# Designing a minibinder for Prp

The target is the ribosomal processing cysteine protease Prp from Lachnospiraceae.

Target sequence: MTKIIFYQKSTGQNEKRIAAFSFDGHAGYADSGDDIVCAALSVLVINTLNSIEAFTEDVPEIYSDEETGSIRAEFPMNYGRDTDLLIRSLILGVKQISERDDYRSYVELIFEEV

Starting binder sequence: SDEDDIELIREQNERAQDLLDEFAEEAEERGGEDYAFTPREMMELAREEAEEFLELLRERRRRRRR

Here is the predicted structure of the unmutated complex.
């Protein structure tokens, strides 16, 4: 089971932003379907973080562990419009993968308030 | 522009679907149905694919900024 948690924070005026996310791949053995989904989601996560660094003024704090395949990122709450769009694109991509019949059971997408 | 940003989002999401097929093909080449990627292998594959996607995004933004 590949798990990704997005930590939401209120910015006032009924608006919320993503303060951080935690991507937890596999800490060991995975079945064939789990590994494929985990790899594809890892590409989306890494590409999103690379794009934020390449194309925006915002600098996320990134933590990764190749032995577990985990990635965590923390975002400045004053992040701009382009970063907001890239984060929303990541969420959409995860949702679309999680909705495929052949991969739905391998993905857990979670939103938590902080 | 907003239209260019929306197109970029659409392409990123389409890439995600292609990645599922590409990684399934890679697993088949390495050992077929019983093969499972280790965490290290997943990260290596993910970094390689992310670099290719970043190059595509950079080229598209360069063309828009002429």
């Amino acid at each position: 089971m590949t798990k990704i948690i997005f930590y939401q924070k209120s910015t006032g005026q009924n608006e919320k932003r993503i303060a951080a996310f935690s991507f937890d791949g596999h800490a060991g053995y995975a079945d064939s379907g789990d590994d494929i989904v985990c790899a594809a989601l890892s590409v989306l996560v890494i590409n999103t973080l690379n794009s934020i660094e390449a194309f925006t003024e915002d600098v996320p704090e990134i933590y990764s562990d190749e032995e577990t395949g985990s990635i965590r990122a923390e975002f400045p709450m004053n992040y701009g419009r382009d970063t907001d769009l890239l984060i929303r694109s990541l969420i959409l991509g995860v949702k679309q993968i999680s909705e495929r019949d052949d991969y739905r059971s391998y993905v857990e997408l979670i939103f938590e308030e902080v | 522009s907003d239209e260019d940003d929306i197109e970029l989002i659409r392409e990123q999401n389409e890439r995600a679907q292609d990645l599922l097929d590409e990684f399934a093909e890679e697993a088949e080449e390495r050992g077929g149905e019983d093969y499972a990627f280790t965490p290290r292998e997943m990260m290596e594959l993910a970094r390689e694919e992310a670099e290719e996607f970043l190059e595509l995004l950079r080229e598209r933004r360069r063309r828009r900024r002429r």

All structures and binding effects described here are computed rather than measured.

## The two helices

Problem: Would swapping the starting design for the L20P mutant improve our hit against Prp?

Solution: Yes, a large improvement is predicted, and this mutant becomes the current lead. In binder helix 1, L20 lies against target I36, V37, A40, I97, R100 and Y103. Proline keeps only A40 and Y103, but binder Q17 gains a backbone hydrogen bond to target R100, and binder D21 a salt bridge to it. Proline usually disrupts helices, yet here its compact ring may let the neighbors settle closer.

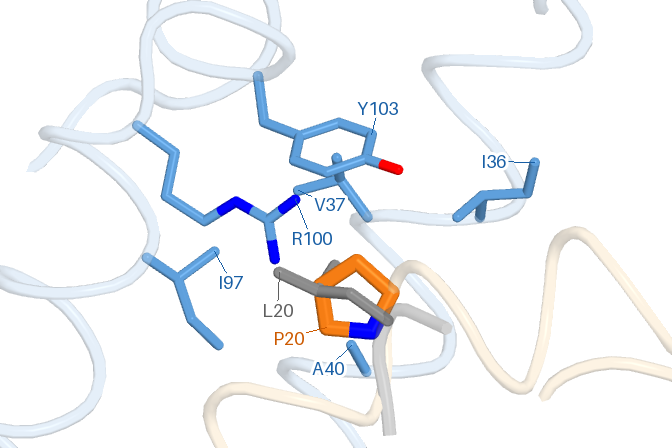
L20P, with the old side chain gray, the new one orange, and target I36, V37, A40, I97, R100 and Y103 blue. Here and below, any dashes link polar atoms that lie close in one sampled model; a bond that most other predictions lack is treated as absent in the text.

Problem: Does I6V with F53S weaken or strengthen binding?

Solution: It weakens predicted binding. Binder position 6 only grazes target L85 either way. In helix 2, serine gives up most of the ring's contact with target N47, while binder N13 loses its hydrogen bond to target S89. Lost packing is a plausible cause, though neither mutation is tested alone.

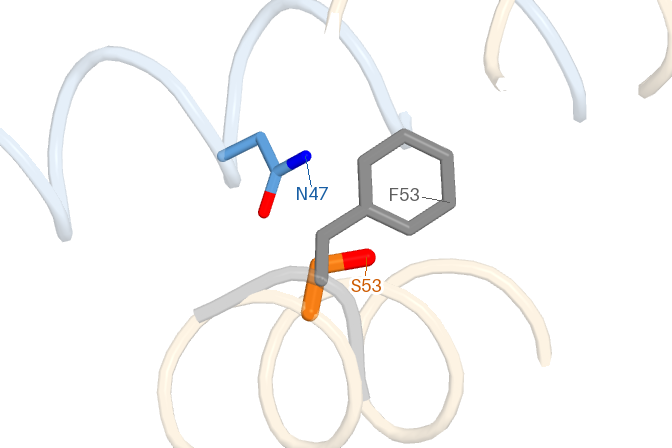
F53S beside target N47.

Problem: Does L54R sacrifice binding strength?

Solution: Yes, predicted strength falls. This helix 2 leucine rests on target F55, whereas arginine hydrogen-bonds to target N50. Binder R58 also leaves F55, and binder R47 loses its hydrogen bond to target S64. The new polar contact apparently cannot repay the lost cover on the aromatic ring.

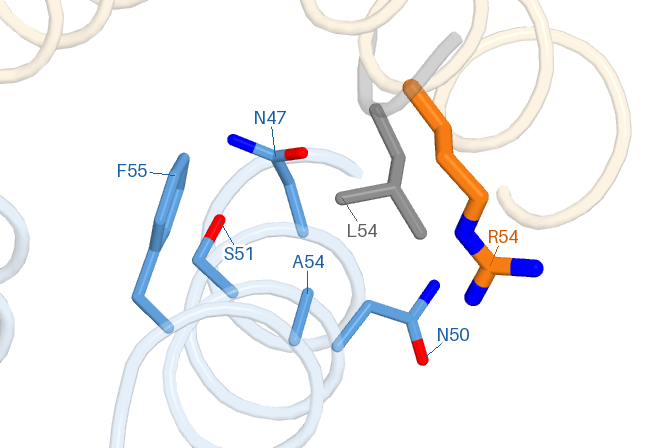
L54R near target N50 and F55.

## The loop and its flanking helices

Problem: Is the mutant carrying F37K and R40N a better binder than the current lead?

Solution: No, it is predicted to be far poorer. In the lead, loop residue F37 contacts target D35 through packing and a backbone hydrogen bond, and helix 2's R40 pairs with target E66. Neutral asparagine cannot keep that salt bridge, but the mutant has no reliable placement, so its contacts are unknown.

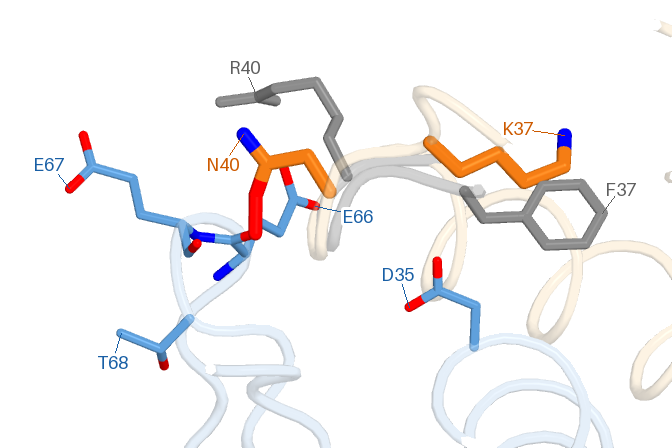
R40N and F37K with target D35, E66, E67 and T68.

Problem: Would adopting M42F and E49W improve our hit?

Solution: No, the prediction is a major setback. Along helix 2, M42 fits against target D35, C38 and A39, and binder E49 against target V43. Rigid aromatic groups may crowd these sites, although the mutant's binding geometry is too uncertain to tell.

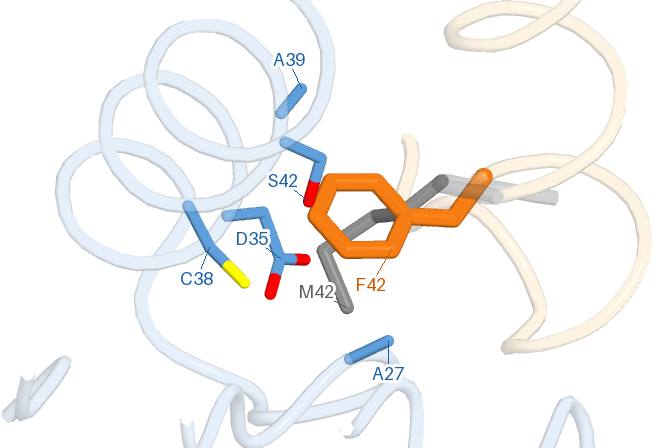
M42F near target D35, C38 and A39.

Problem: Does Q17G with R40A weaken or strengthen binding?

Solution: It greatly weakens modelled binding. In helix 1, Q17 hydrogen-bonds to target Q96 and the I97 backbone; glycine retains only the backbone bond to target R100. Alanine at binder position 40 drops the salt bridge to target E66. Either loss could matter, as could glycine's tendency to loosen helices.

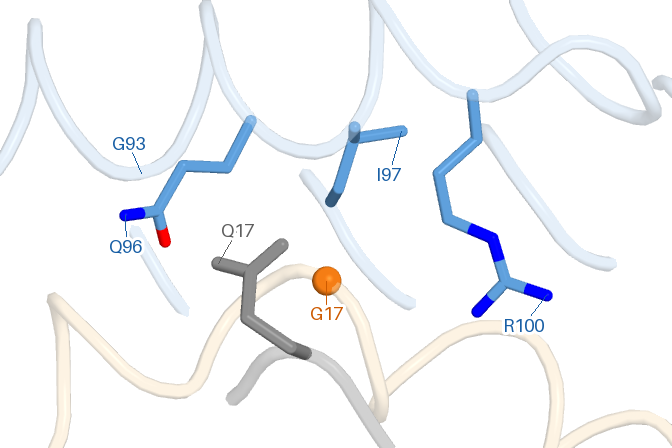
Q17G with target G93, Q96, I97 and R100.

Problem: Does combining F23Y and A36P sacrifice binding strength?

Solution: Yes, much of the predicted strength goes. Helix 1's F23 covers target I36, A39, A40 and V43, and tyrosine loses V43. Loop position 36 shifts from brushing target D35 to brushing target Y29, while binder F37 lets go of D35. Despite new contacts elsewhere, a distorted loop or the added hydroxyl may be costly.

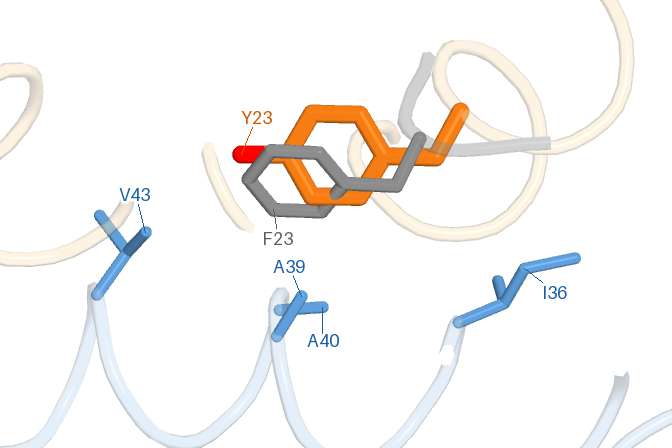
F23Y with target I36, A39, A40 and V43.

Problem: Do N13I and L19Q make a better binder than the current lead?

Solution: No, a much poorer one is expected. In helix 1, isoleucine trades N13's hydrogen bond to target S89 for contact with target L92 and G93. Glutamine at binder position 19 keeps target A40 but loses V43, as binder F23 also does. Both the missing bond and the reduced nonpolar cover may contribute.

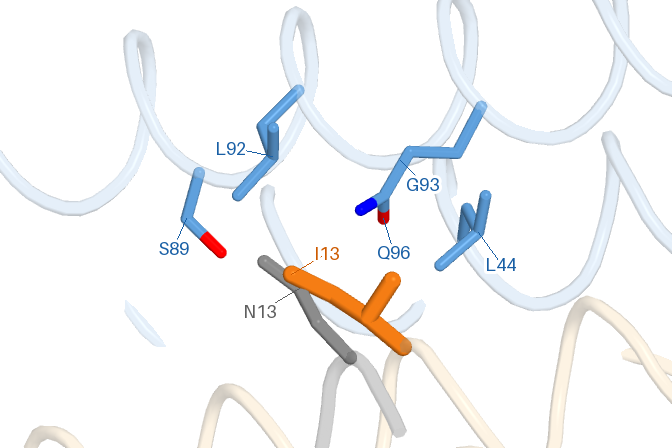
N13I near target S89, L92 and G93.

Problem: Would replacing the current lead with the N13L and P20W mutant improve our hit?

Solution: No, it is computed to be a severe setback, and no trustworthy complex emerges. Leucine's side chain cannot reproduce binder N13's hydrogen bond to target S89. Tryptophan may also overfill the space where binder P20 meets target A40 and Y103.

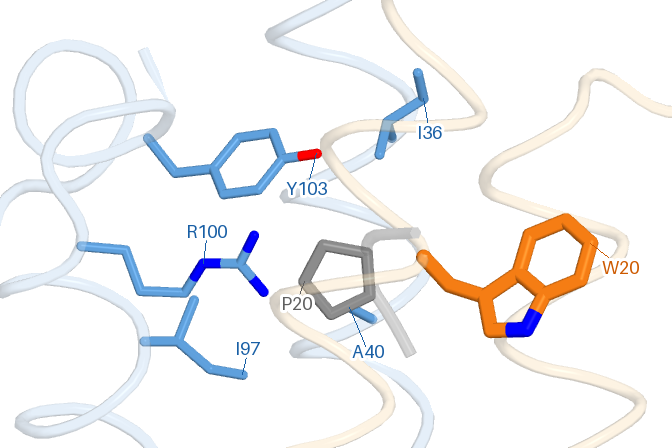
P20W laid onto the earlier design's pose, near target A40, I97 and Y103.

Problem: Does A24F with P39Y weaken or strengthen binding?

Solution: It sharply weakens predicted binding. Helix 1's A24 touches target I36, and P39, early in helix 2, touches target T68. Both small residues become bulky ones, suggesting crowding, but the mutant cannot be positioned reliably enough to check.

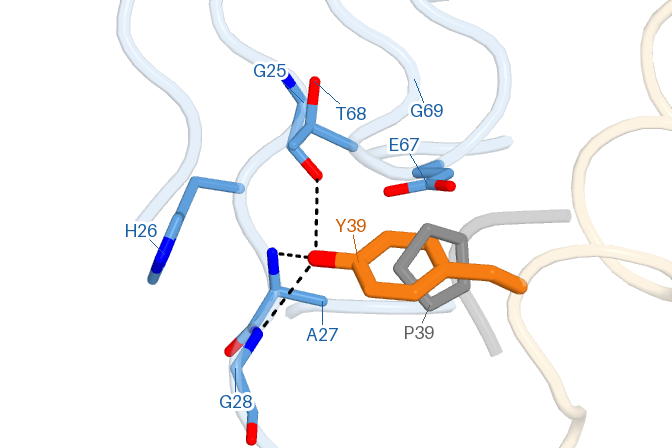
P39Y near target H26, A27 and T68.

Problem: Does F37R sacrifice binding strength?

Solution: Yes, computed strength drops. The loop arginine preserves the packing and backbone hydrogen bond with target D35 and adds a salt bridge to it. Binder D2 also pairs with target R81. These favorable-looking contacts do not explain the decline.

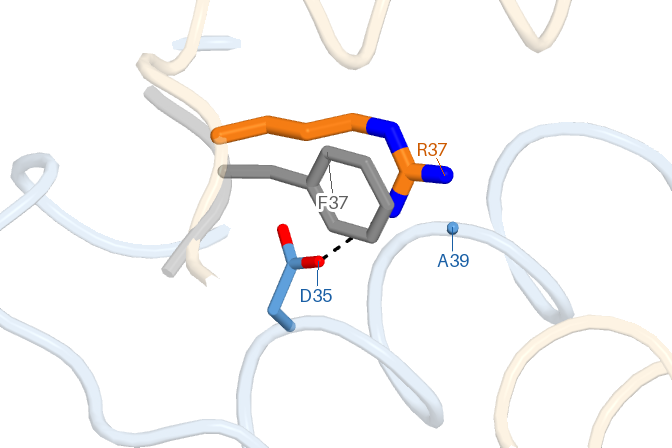
F37R beside target D35 and A39.

Problem: Is the version with N13H and F37K a better binder than the current lead?

Solution: No, it is predicted to bind far less well. The mutations alter the binder residues that hydrogen-bond to target S89 and D35. With no dependable structure for the mutant, the cause remains open.

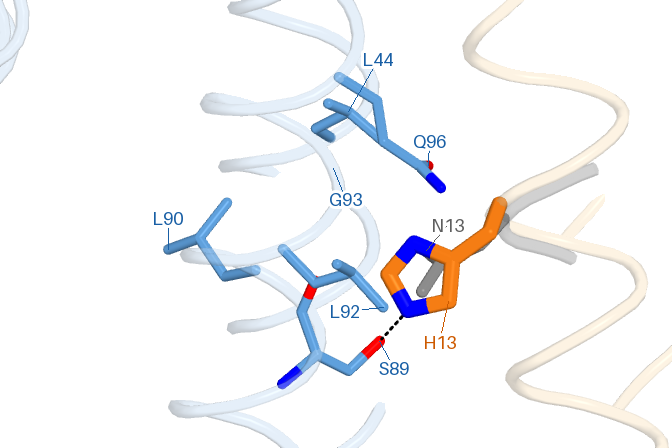
N13H near target S89, L92 and G93.

## The helix centers and the loop

Problem: Would swapping the current lead for the A46E mutant improve our hit?

Solution: No, a large setback is predicted. Helix 2's A46 sits against target S42 and V43. The mutant's placement is unresolved, but a longer, charged side chain probably fits poorly where a methyl group sat.

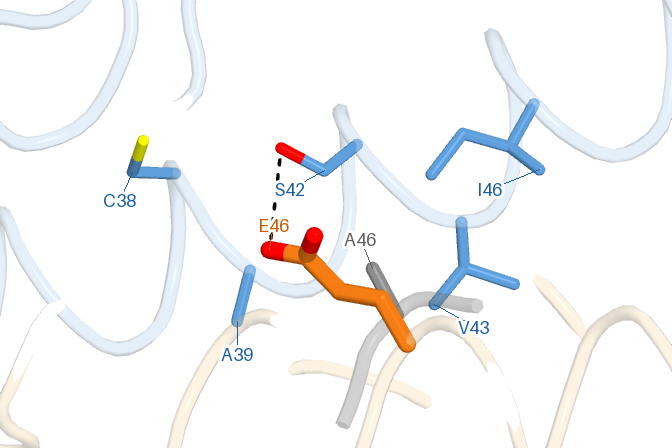
A46E near target S42 and V43.

Problem: Does A16W with A36V weaken or strengthen binding?

Solution: It strengthens predicted binding, and both mutations join L20P in the current lead. Helix 1's A16 reaches only target L44, while tryptophan spreads across L44, N47, L90 and G93. In the loop, valine turns a faint touch on target D35 into packing against S32 and D35. Both seem to fill available space, so neither takes sole credit.

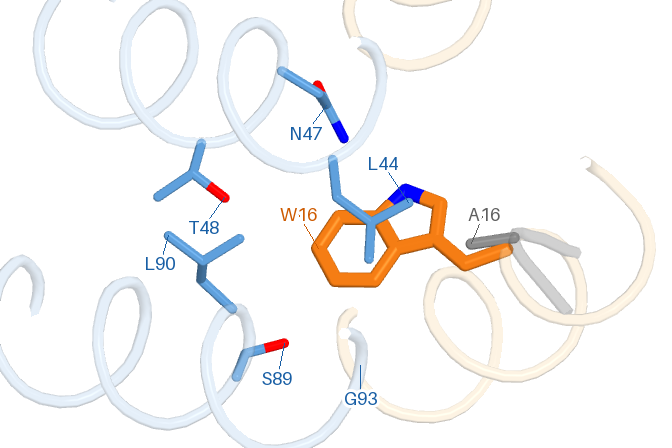
A16W near target L44, N47, L90 and G93.

Problem: Does pairing P39V with A46K sacrifice binding strength?

Solution: Yes, the expected loss is large, and the bound arrangement becomes uncertain. In the lead, P39 meets target E67 and T68, and binder A46 meets target S42 and V43. As with A46E, a long charged residue may not fit, though removing the proline could also hurt.

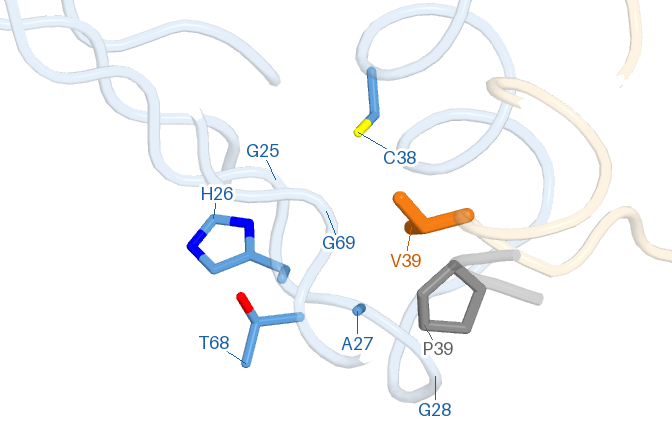
P39V near target A27, T68 and G69.

Problem: Do F37R and M42R make a better binder than the current lead?

Solution: Yes, a far better one is predicted, and both mutations are carried forward. Binder R42 keeps methionine's contacts with target D35, C38 and A39 and adds hydrogen bonds to the target backbone at G25 and H26. Both arginines form salt bridges with D35. Since F37R alone hurts an earlier lead, R42 or the pairing probably matters, but M42R is never tested alone.

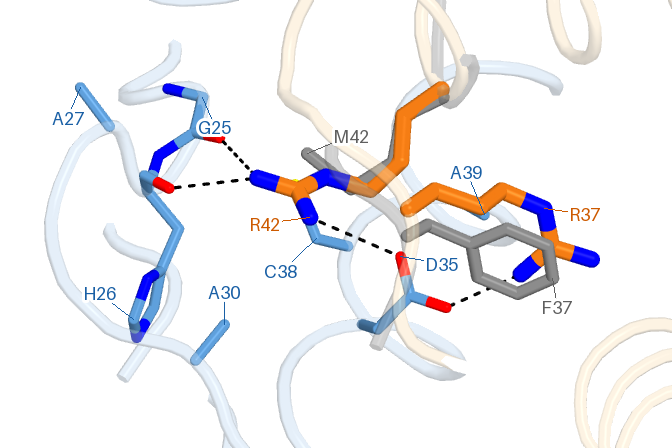
M42R and F37R near target G25, H26 and D35.

Problem: Would adding A24I to the current lead improve our hit?

Solution: No, the modelled result is a major setback. Helix 1's A24 now only skims target I36 and Y103, while isoleucine presses against both. Added contact alone does not explain the loss; the branched side chain may disturb how the helix sits.

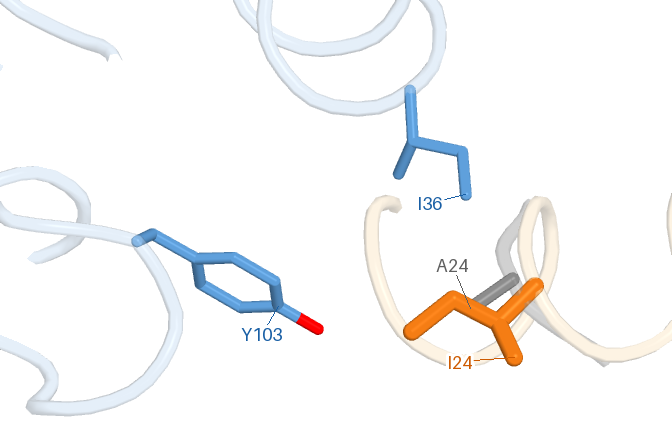
A24I beside target I36 and Y103.

## The whole interface

The best design carries A16W, L20P, A36V, F37R and M42R. It is predicted to bind far better than the starting design, with a confidently modelled interface.

Final binder sequence: SDEDDIELIREQNERWQDLPDEFAEEAEERGGEDYVRTPRERMELAREEAEEFLELLRERRRRRRR

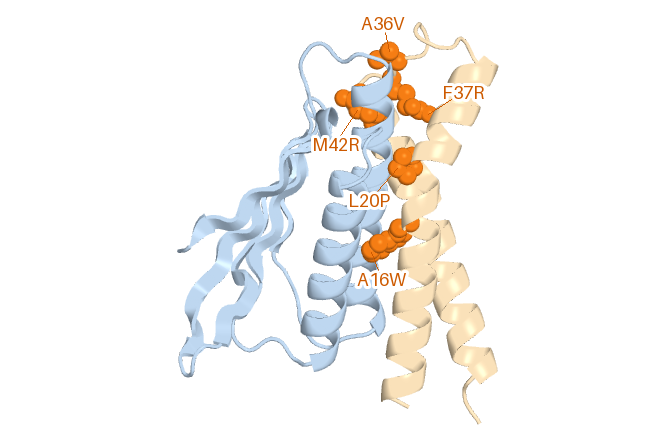
The final complex, with the target pale blue, the binder pale orange and side chains that differ from the start as orange spheres.

On binder helix 1, the predictions favor proline at 20 and a large aromatic at 16, facing target L44 and L90, although W16 arrives together with V36. Paired mutations also suggest keeping binder N13 and Q17 for hydrogen bonds, and nonpolar L19 and F23 over target A40 and V43.

In the loop and helix 2, they favor valine at 36 and arginines together at 37 and 42, around acidic target D35. Binder position 54 does better as leucine against target F55, and weaker evidence supports retaining binder P39, positively charged R40 and aromatic F53.

The predictions argue against enlarging binder A24, putting long charged residues at 46, or introducing R37 by itself. An extra contact or salt bridge does not guarantee better predicted binding.